Scientist: The target is diadenosine tetraphosphate (Ap4A) hydrolase from Alphaproteobacteria: MENNNCIFCNKEKLNIIYEDDIFYVIRDAYPVTTDHTLIILNEHNKTYFDLRDKDIIQLNNIIKFQKDSLIGKDNSITGFNIGINQGETAGQTVMHLHIHLIPRRKGDIDDPRGGVRGVIPSKQKY

The starting design, an 80-residue minibinder, is our first baseline: NDLEEIRRAVEELEKNLPKYKNPKGVKKLLEALKEKVDKMDSLDELEEEFEKLKAKGKLTEEEENVLGFLLAIIRKLKSR

Modelled complex:
């Protein structure tokens, strides 16, 4: 089901760099790092937990292609955070499934240890 | 051989042309890249030619995504 008020349903206004029958890919308009990438489900009403096995396989293929593309474009990229905010309590603000692929480079923060633990900032270090 | 592996990667990307927003531009890029693969004698020469094309700054983001993928393959082959 399409929602004309949803920014991810309104694909005509997005700079899509890849699209298939399940997902499409853009660069995030508000990147946390240069080349922060979003992989966005075509369907509006499905969550990550609604994806079929074949959707997950396709998602994995897209992540790997984008990882290679980004490293090839910019070989200072040496790591990634990959994540999903599913639900309002996890910080999802656009209620349309999108996967974050966030390139990481040496020195982009002082101490990156903990990685995704930083969703609770006081708990990132251990 | 390593150059033939790059040629096969270009051909596989050509099968995905309908999946791009502007497939005509991506097609022209892939044809140009395949021509360079046919002319070059080494992965070092091929990488240099692909980097020159990237440096011109005339590629769309979609085209840079495709070129970046091929550059990643070239570098992986050089490191083994």
């Amino acid at each position: 089901m399409e929602n004309n008020n949803c920014i991810f349903c309104n694909k005509e206004k997005l700079n899509i760099i890849y699209e298939d029958d399940i997902f499409y890919v853009i660069r995030d308009a508000y990147p946390v790092t240069t080349d922060h990438t979003l992989i966005i489900l075509n369907e509006h009403n499905k969550t990550y937990f609604d994806l079929r096995d074949k959707d997950i396989i396709q998602l994995n293929n897209i992540i790997k292609f984008q990882k290679d593309s980004l490293i090839g474009k910019d070989n200072s990229i040496t790591g990634f955070n990959i994540g999903i905010n599913q639900g309002e309590t996890a910080g999802q603000t656009v209620m349309h499934l999108h996967i974050h692929l966030i390139p990481r480079r040496k020195g982009d923060i002082d101490d990156p240890r903990g990685g995704v633990r930083g969703v609770i900032p006081s708990k990132q270090k251990y | 051989n390593d150059l033939e592996e790059i040629r096969r990667a270009v051909e596989e990307l050509e099968k995905n042309l309908p999946k791009y927003k502007n497939p005509k531009g991506v097609k022209k890029l892939l044809e140009a890249l395949k021509e360079k693969v046919d002319k070059m004698d080494s992965l070092d020469e091929l990488e240099e030619e692909f980097e020159k094309l990237k440096a011109k700054g005339k590629l769309t983001e979609e085209e840079e995504n495709v070129l970046g993928f091929l550059l990643a393959i070239i570098r992986k082959l050089k490191s083994r």

Where does it sit?

Colleague: Its first helix and the following loop meet the target's loop and strand from Leu14 to Asp20. Its fourth helix lies across target Ile17 and the helical stretch from Phe65 to Lys73. Every structure and binding change here is computed, with nothing measured in a lab.

Scientist: Would swapping the baseline for Lys21Ser+Lys54Trp+Ala72Ser improve predicted binding?

Colleague: No, it's a lateral change, so the baseline stays. Binder position 21 moves its hydrogen bond from the backbone of target Leu14 to that of Ile16. Trp54 packs on target Lys73 instead of bonding to its backbone, and Ser72, like the alanine, rests on target Asp68.

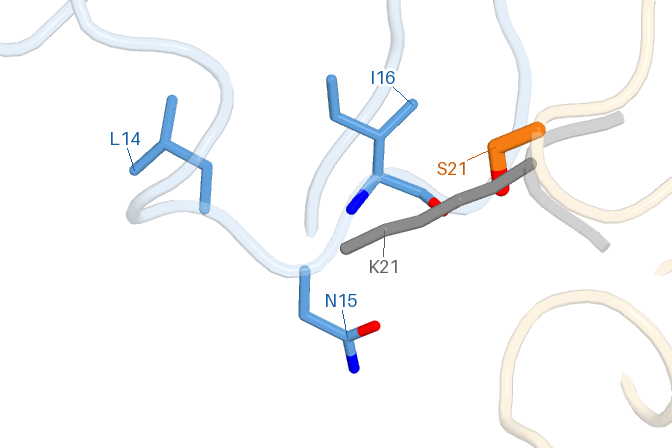
Lys21Ser near target Leu14, Asn15 and Ile16, with the old side chain gray, the new one orange and target residues blue. Only one of the repeated predictions is pictured each time, with dashes for its possible hydrogen bonds; the description keeps to bonds found in a majority of the models.

Scientist: Would Lys21Arg+Phe69Tyr+Ala72Ser tighten or loosen the modelled grip?

Colleague: Tighten it, and this mutant becomes the baseline. The longer Arg21 bonds to target Lys11's backbone and packs on Ile16. Tyr69 keeps the ring's contacts with target Phe65, Asp68 and Ser69, and Ser72 stays on Asp68. Binder Glu64 also gains a salt bridge to target Lys73. No single edit can take the credit.

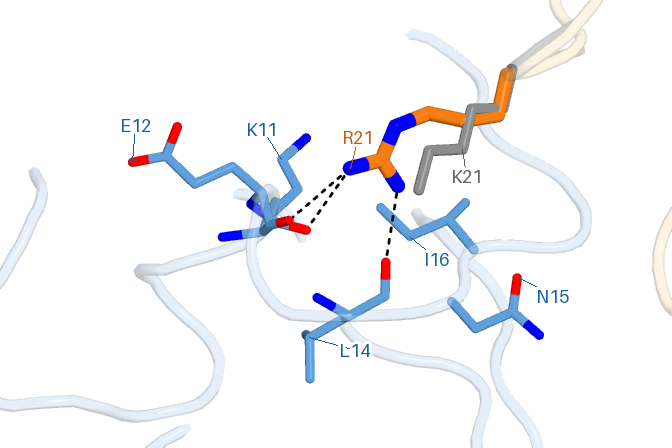
Lys21Arg beside target Lys11, Leu14 and Ile16.

Scientist: True or false: Leu13Asp+Lys19Arg+Glu64Lys changes predicted binding very little.

Colleague: False; it deteriorates. Arg19 gains bonds to target Tyr18 and Asp20, but Asp13 hardly reaches target Phe65, which the leucine covered. Lys64 loses the bridge to target Lys73. Those losses probably outweigh the gain.

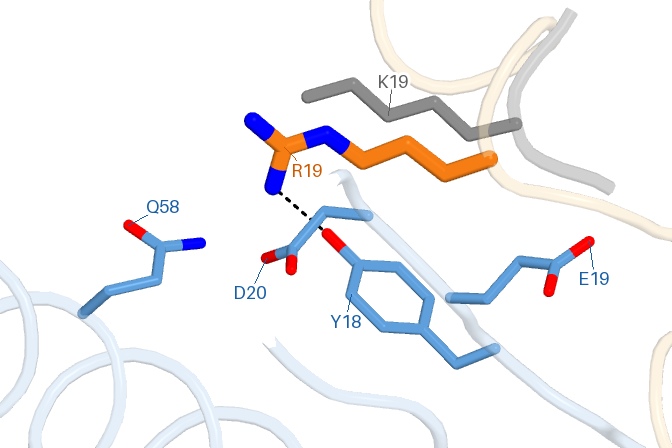
Lys19Arg beside target Tyr18, Glu19 and Asp20.

Scientist: Is Tyr69Phe+Ser72Ala expected to improve on the baseline?

Colleague: No, it's a large setback, with no reliable placement on the target. These reversions remove two hydroxyls beside target Asp68, which may favor polar neighbors. That suggests Arg21 alone doesn't account for the earlier gain.

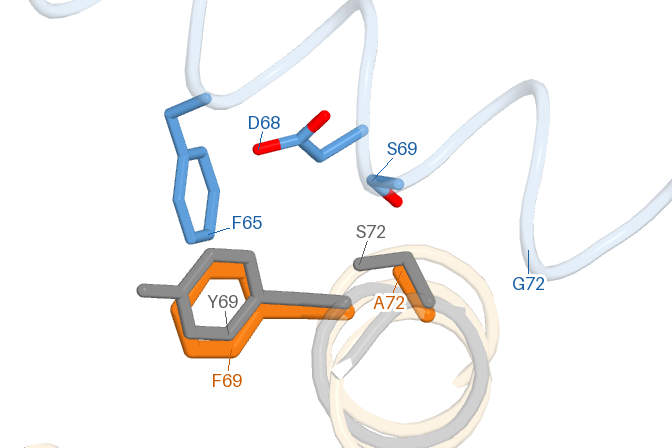
Tyr69Phe and Ser72Ala with target Phe65, Asp68 and Ser69.

Scientist: Does Leu13Ala+Lys19Gln+Lys76Val make the predicted hold tighter or looser?

Colleague: Looser. Ala13 no longer reaches target Phe65, and Val76 gives up the lysine's salt bridge to target Asp68, though it also removes a positive charge near target Lys67. Gln19 only grazes the target strand, much as the lysine does in this baseline.

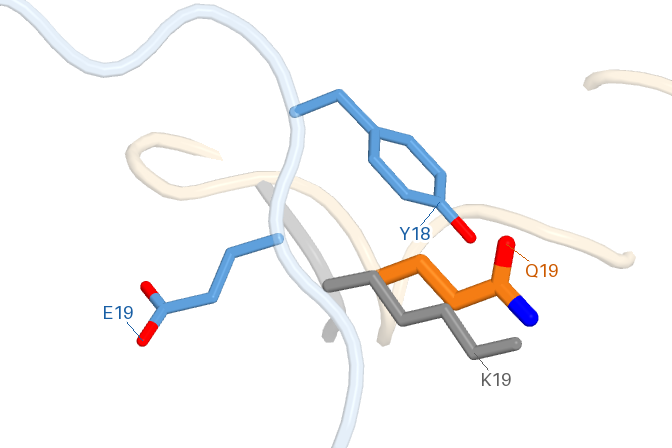
Lys19Gln near target Tyr18 and Glu19.

Scientist: True or false: Asn65Val makes little difference to computed binding.

Colleague: False; it improves, and we keep the edit. The asparagine's side chain bonds to target Gln66 and Ser69. Valine gives that up but packs on target Ile17 and Phe65, retaining the backbone bond to Ser69. Covering those hydrophobic residues is apparently worth more than the polar bonds.

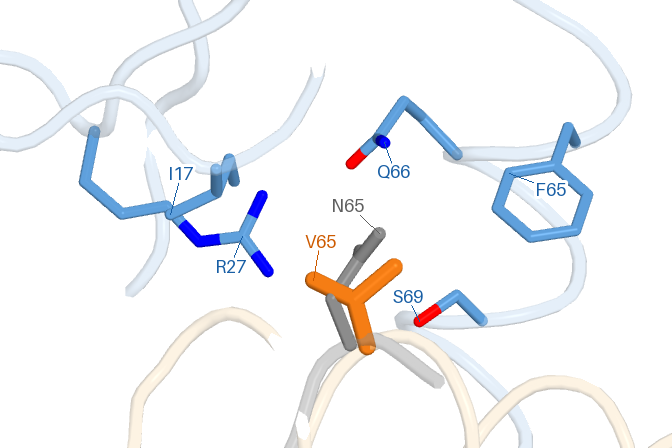
Asn65Val among target Ile17, Phe65, Gln66 and Ser69.

Scientist: Would Lys19His+Glu62Met be a better predicted binder?

Colleague: No, a much poorer one. His19 keeps the lysine's contacts with the target strand and adds a bond to Glu19's backbone. Met62 packs on target Ile17 as the glutamate does, and binder Glu61 gains a bridge to target Arg27. The contacts don't explain the drop.

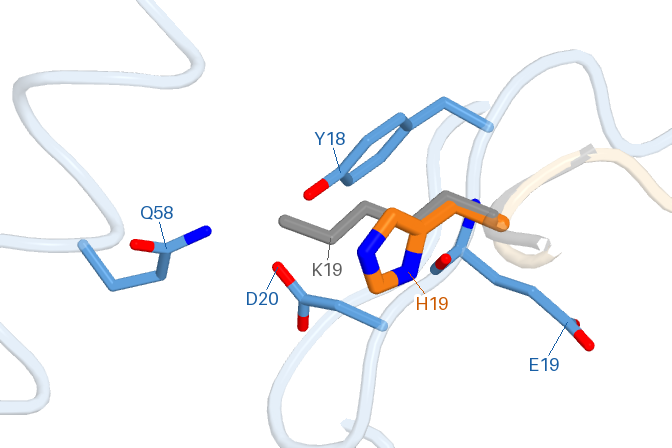
Lys19His beside target Tyr18, Glu19 and Asp20.

Scientist: Would Lys54Gln+Glu62Met strengthen or weaken the modelled grip?

Colleague: Weaken it. Gln54, on the third helix, loses the bond to target Lys73's backbone, and binder Leu71 comes off target Gly72. Met62 still packs on target Ile17. It appears in both of these setbacks, so it is suspect, though never tested alone.

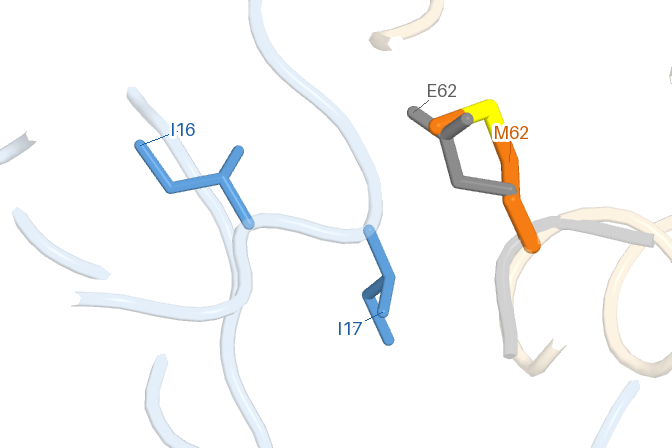
Glu62Met near target Ile16 and Ile17.

Scientist: True or false: Phe50Tyr leaves predicted binding about the same.

Colleague: False; it deteriorates sharply, and the binder's placement becomes uncertain. Phe50, on the third helix, has no lasting target contact. Perhaps the added hydroxyl disturbs the binder's own packing.

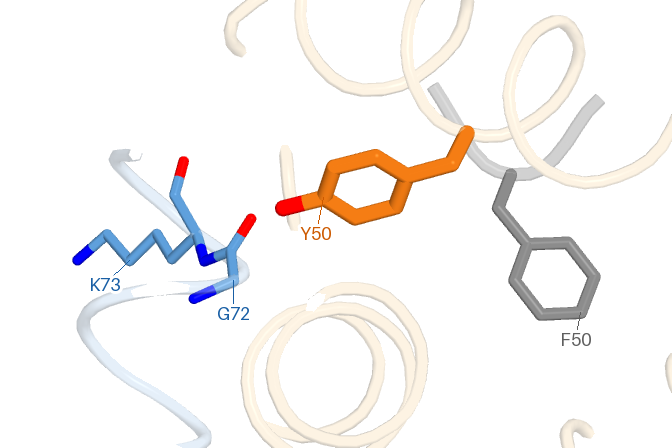
Phe50Tyr laid onto the earlier design's pose, near target Gly72 and Lys73.

Scientist: Would moving to Glu62Gln+Tyr69Phe help in the predictions?

Colleague: No, it's a major setback, without a dependable pose. The edits remove a charge beside target Ile17 and the hydroxyl from the ring lying on target Phe65, Asp68 and Ser69. Both reversions to Phe69 fare badly, hinting that the hydroxyl matters, but each comes with another edit.

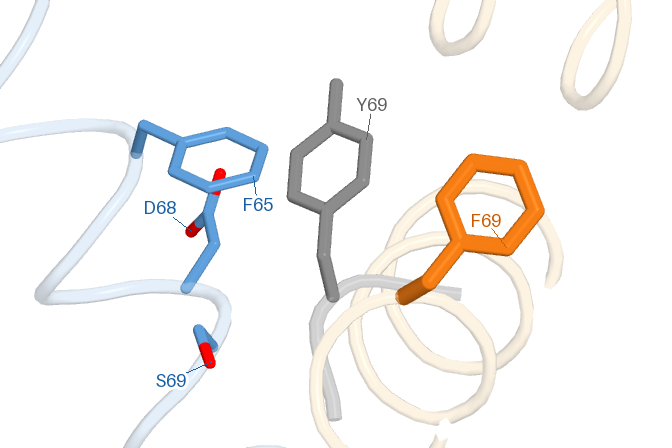
Tyr69Phe laid onto the earlier design's pose, with target Phe65, Asp68 and Ser69.

Scientist: Is Glu61Ala+Val65Phe+Ser72Thr expected to tighten or loosen things?

Colleague: Loosen them greatly, with no trustworthy pose. Alanine can't make binder Glu61's hydrogen bond to target Asn15. The other edits add bulk where Val65 meets target Ile17 and Phe65, and where Ser72 meets target Asp68. Crowding is plausible, but the causes can't be separated.

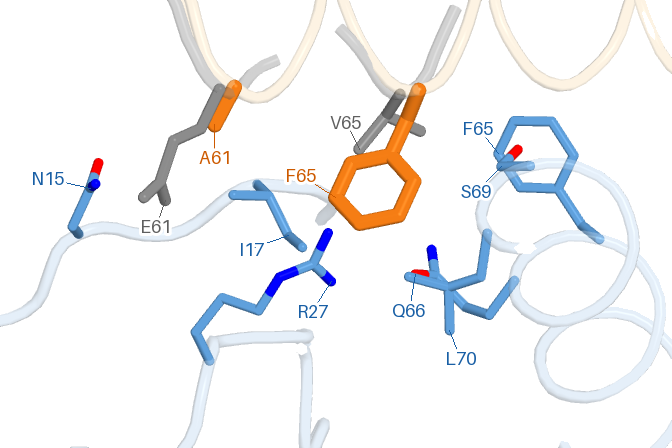
Val65Phe and Glu61Ala with target Asn15, Ile17, Arg27 and Phe65.

Scientist: True or false: Lys56Ser hardly shifts computed binding.

Colleague: False; it worsens. Neither residue makes steady contact with the target, so the interface offers no explanation. Serine may support the binder's third helix less well.

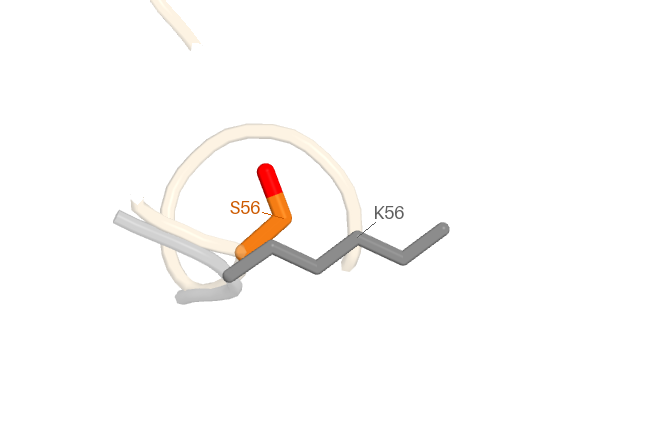
Lys56Ser, with no target residue close enough to draw.

Scientist: Would Pro23Ala+Leu53Ile give us better predicted binding?

Colleague: Yes, an improvement, and it's the new baseline. These positions, on the second and third helices, have no steady target contact before or after. Yet binder Tyr20 now packs on target Tyr18, and Arg21 adds a bond to target Leu14's backbone. The edits may indirectly reposition that binder loop.

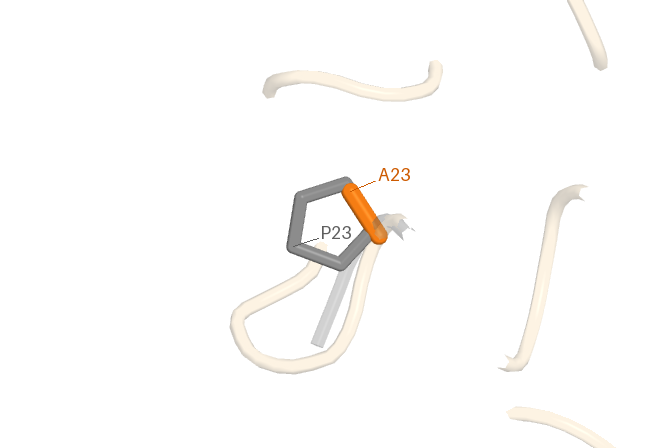
Pro23Ala, with no target residue near enough to show.

Scientist: Would Lys19Gln+Glu64Asp firm up or relax the modelled hold?

Colleague: Relax it. Gln19 keeps the backbone pairing with target Glu19 but loses packing on Glu19 and Asp20, and binder Tyr20 leaves target Tyr18. Asp64 loses the salt bridge to target Lys73 despite keeping its charge, probably because it is too short.

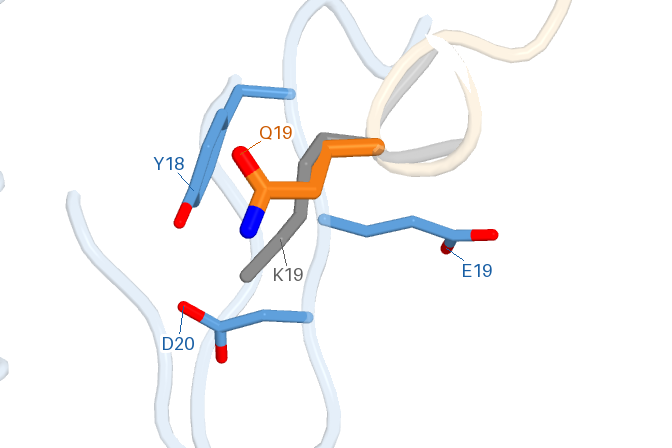
Lys19Gln beside target Tyr18, Glu19 and Asp20.

Scientist: True or false: Gly68Lys has little effect on predicted binding.

Colleague: False; it falls steeply, leaving no convincing pose. Binder Gly68 just brushes target Asp68, Ser69, Gly72 and Lys73. The helices probably pass too closely for a long side chain, and lysine would also bring like charge toward Lys73.

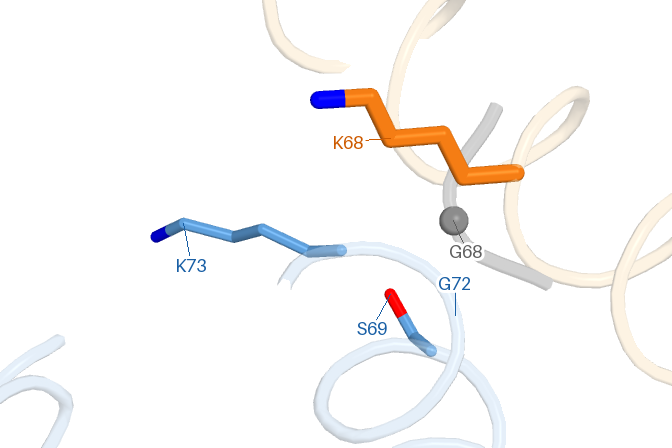
Gly68Lys facing target Ser69, Gly72 and Lys73.

Scientist: Is Lys19Arg+Lys54Tyr+Val65Asp predicted to beat the baseline?

Colleague: No, it's a setback. Arg19 bonds to target Tyr18, and Tyr54 trades a bond to target Lys73's backbone for packing. Asp65 bridges to target Arg27 and bonds to Gln66 and Ser69, but abandons the packing on Ile17 and Phe65. Binder Arg21 and Glu64 also lose salt bridges. The result fits a hydrophobic preference at 65.

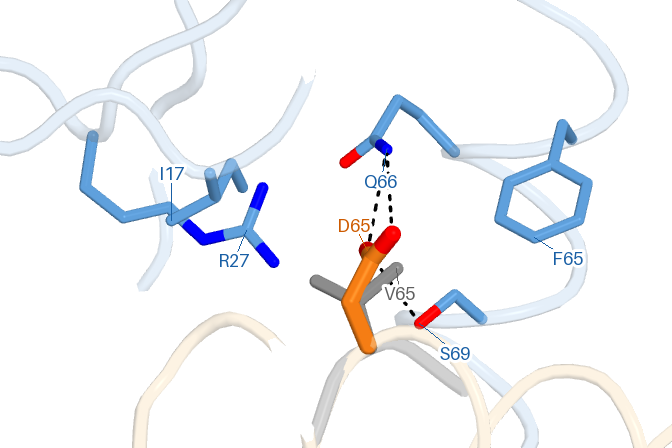
Val65Asp among target Ile17, Arg27, Phe65, Gln66 and Ser69.

Scientist: Would Leu29Phe+Lys54Met tighten or loosen the computed grip?

Colleague: Tighten it, so both edits stay. Met54 swaps the bond to target Lys73's backbone for packing on that residue, removing a nearby like charge. Position 29, on the second helix, has no steady target contact either way. Trp54 and Tyr54 also pack on Lys73 in mutants that gain nothing, so that contact alone may not explain this.

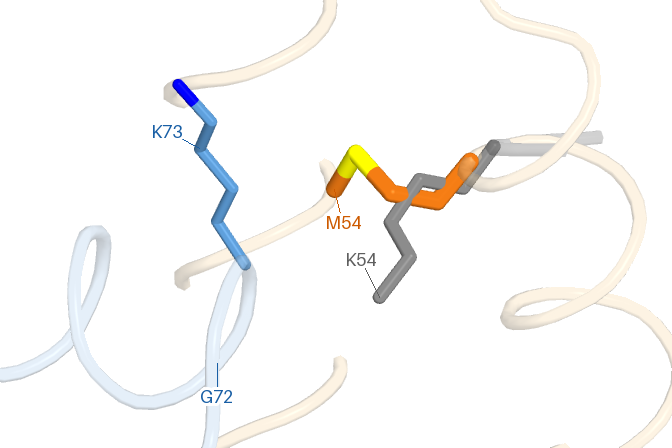
Lys54Met beside target Gly72 and Lys73.

Scientist: Which design comes out best overall?

Colleague: That one, with a confidently modelled interface and far better predicted binding than the start. It carries Lys21Arg+Pro23Ala+Leu29Phe+Leu53Ile+Lys54Met+Asn65Val+Phe69Tyr+Ala72Ser.

Its sequence is: NDLEEIRRAVEELEKNLPKYRNAKGVKKFLEALKEKVDKMDSLDELEEEFEKIMAKGKLTEEEEVVLGYLLSIIRKLKSR

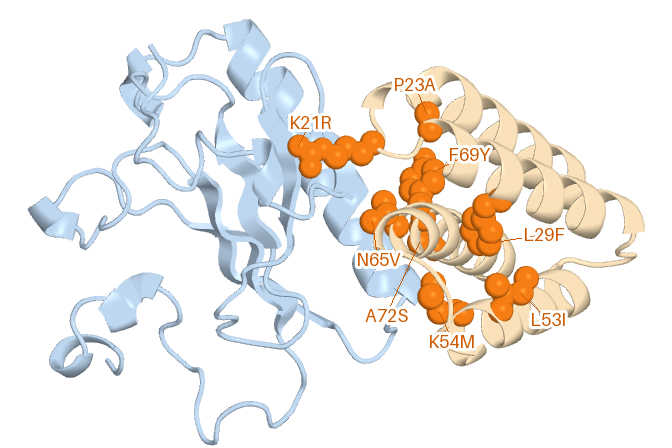
The final complex, with the target pale blue, the binder pale orange and side chains that differ from the start as orange spheres.

Scientist: So what does this target want from a binder?

Colleague: The predictions favor a hydrophobic center on target Ile17 and Phe65, covered by a compact valine at binder 65 and by Leu13. Along the target helix, they favor glycine at binder 68 and, less certainly, the hydroxyl-bearing Tyr69 and Ser72, with Met54 against target Lys73.

Around the rim, they favor long polar side chains. Binder Glu64 pairs with target Lys73, Lys76 with target Asp68, and Glu61 with target Asn15, while Glu62 lies on target Ile17. Binder Arg21 reaches the target loop's backbone, and Lys19 and Tyr20 lie along the strand at target Tyr18.

The clearest things to avoid are lysine at binder 68, tyrosine at 50 and serine at 56. Combined edits also argue against polar or bulky residues at 65, shrinking Leu13 and replacing Lys19, Glu62 or Glu64. Extra hydrogen bonds don't reliably improve predicted binding here, especially when they cost hydrophobic packing.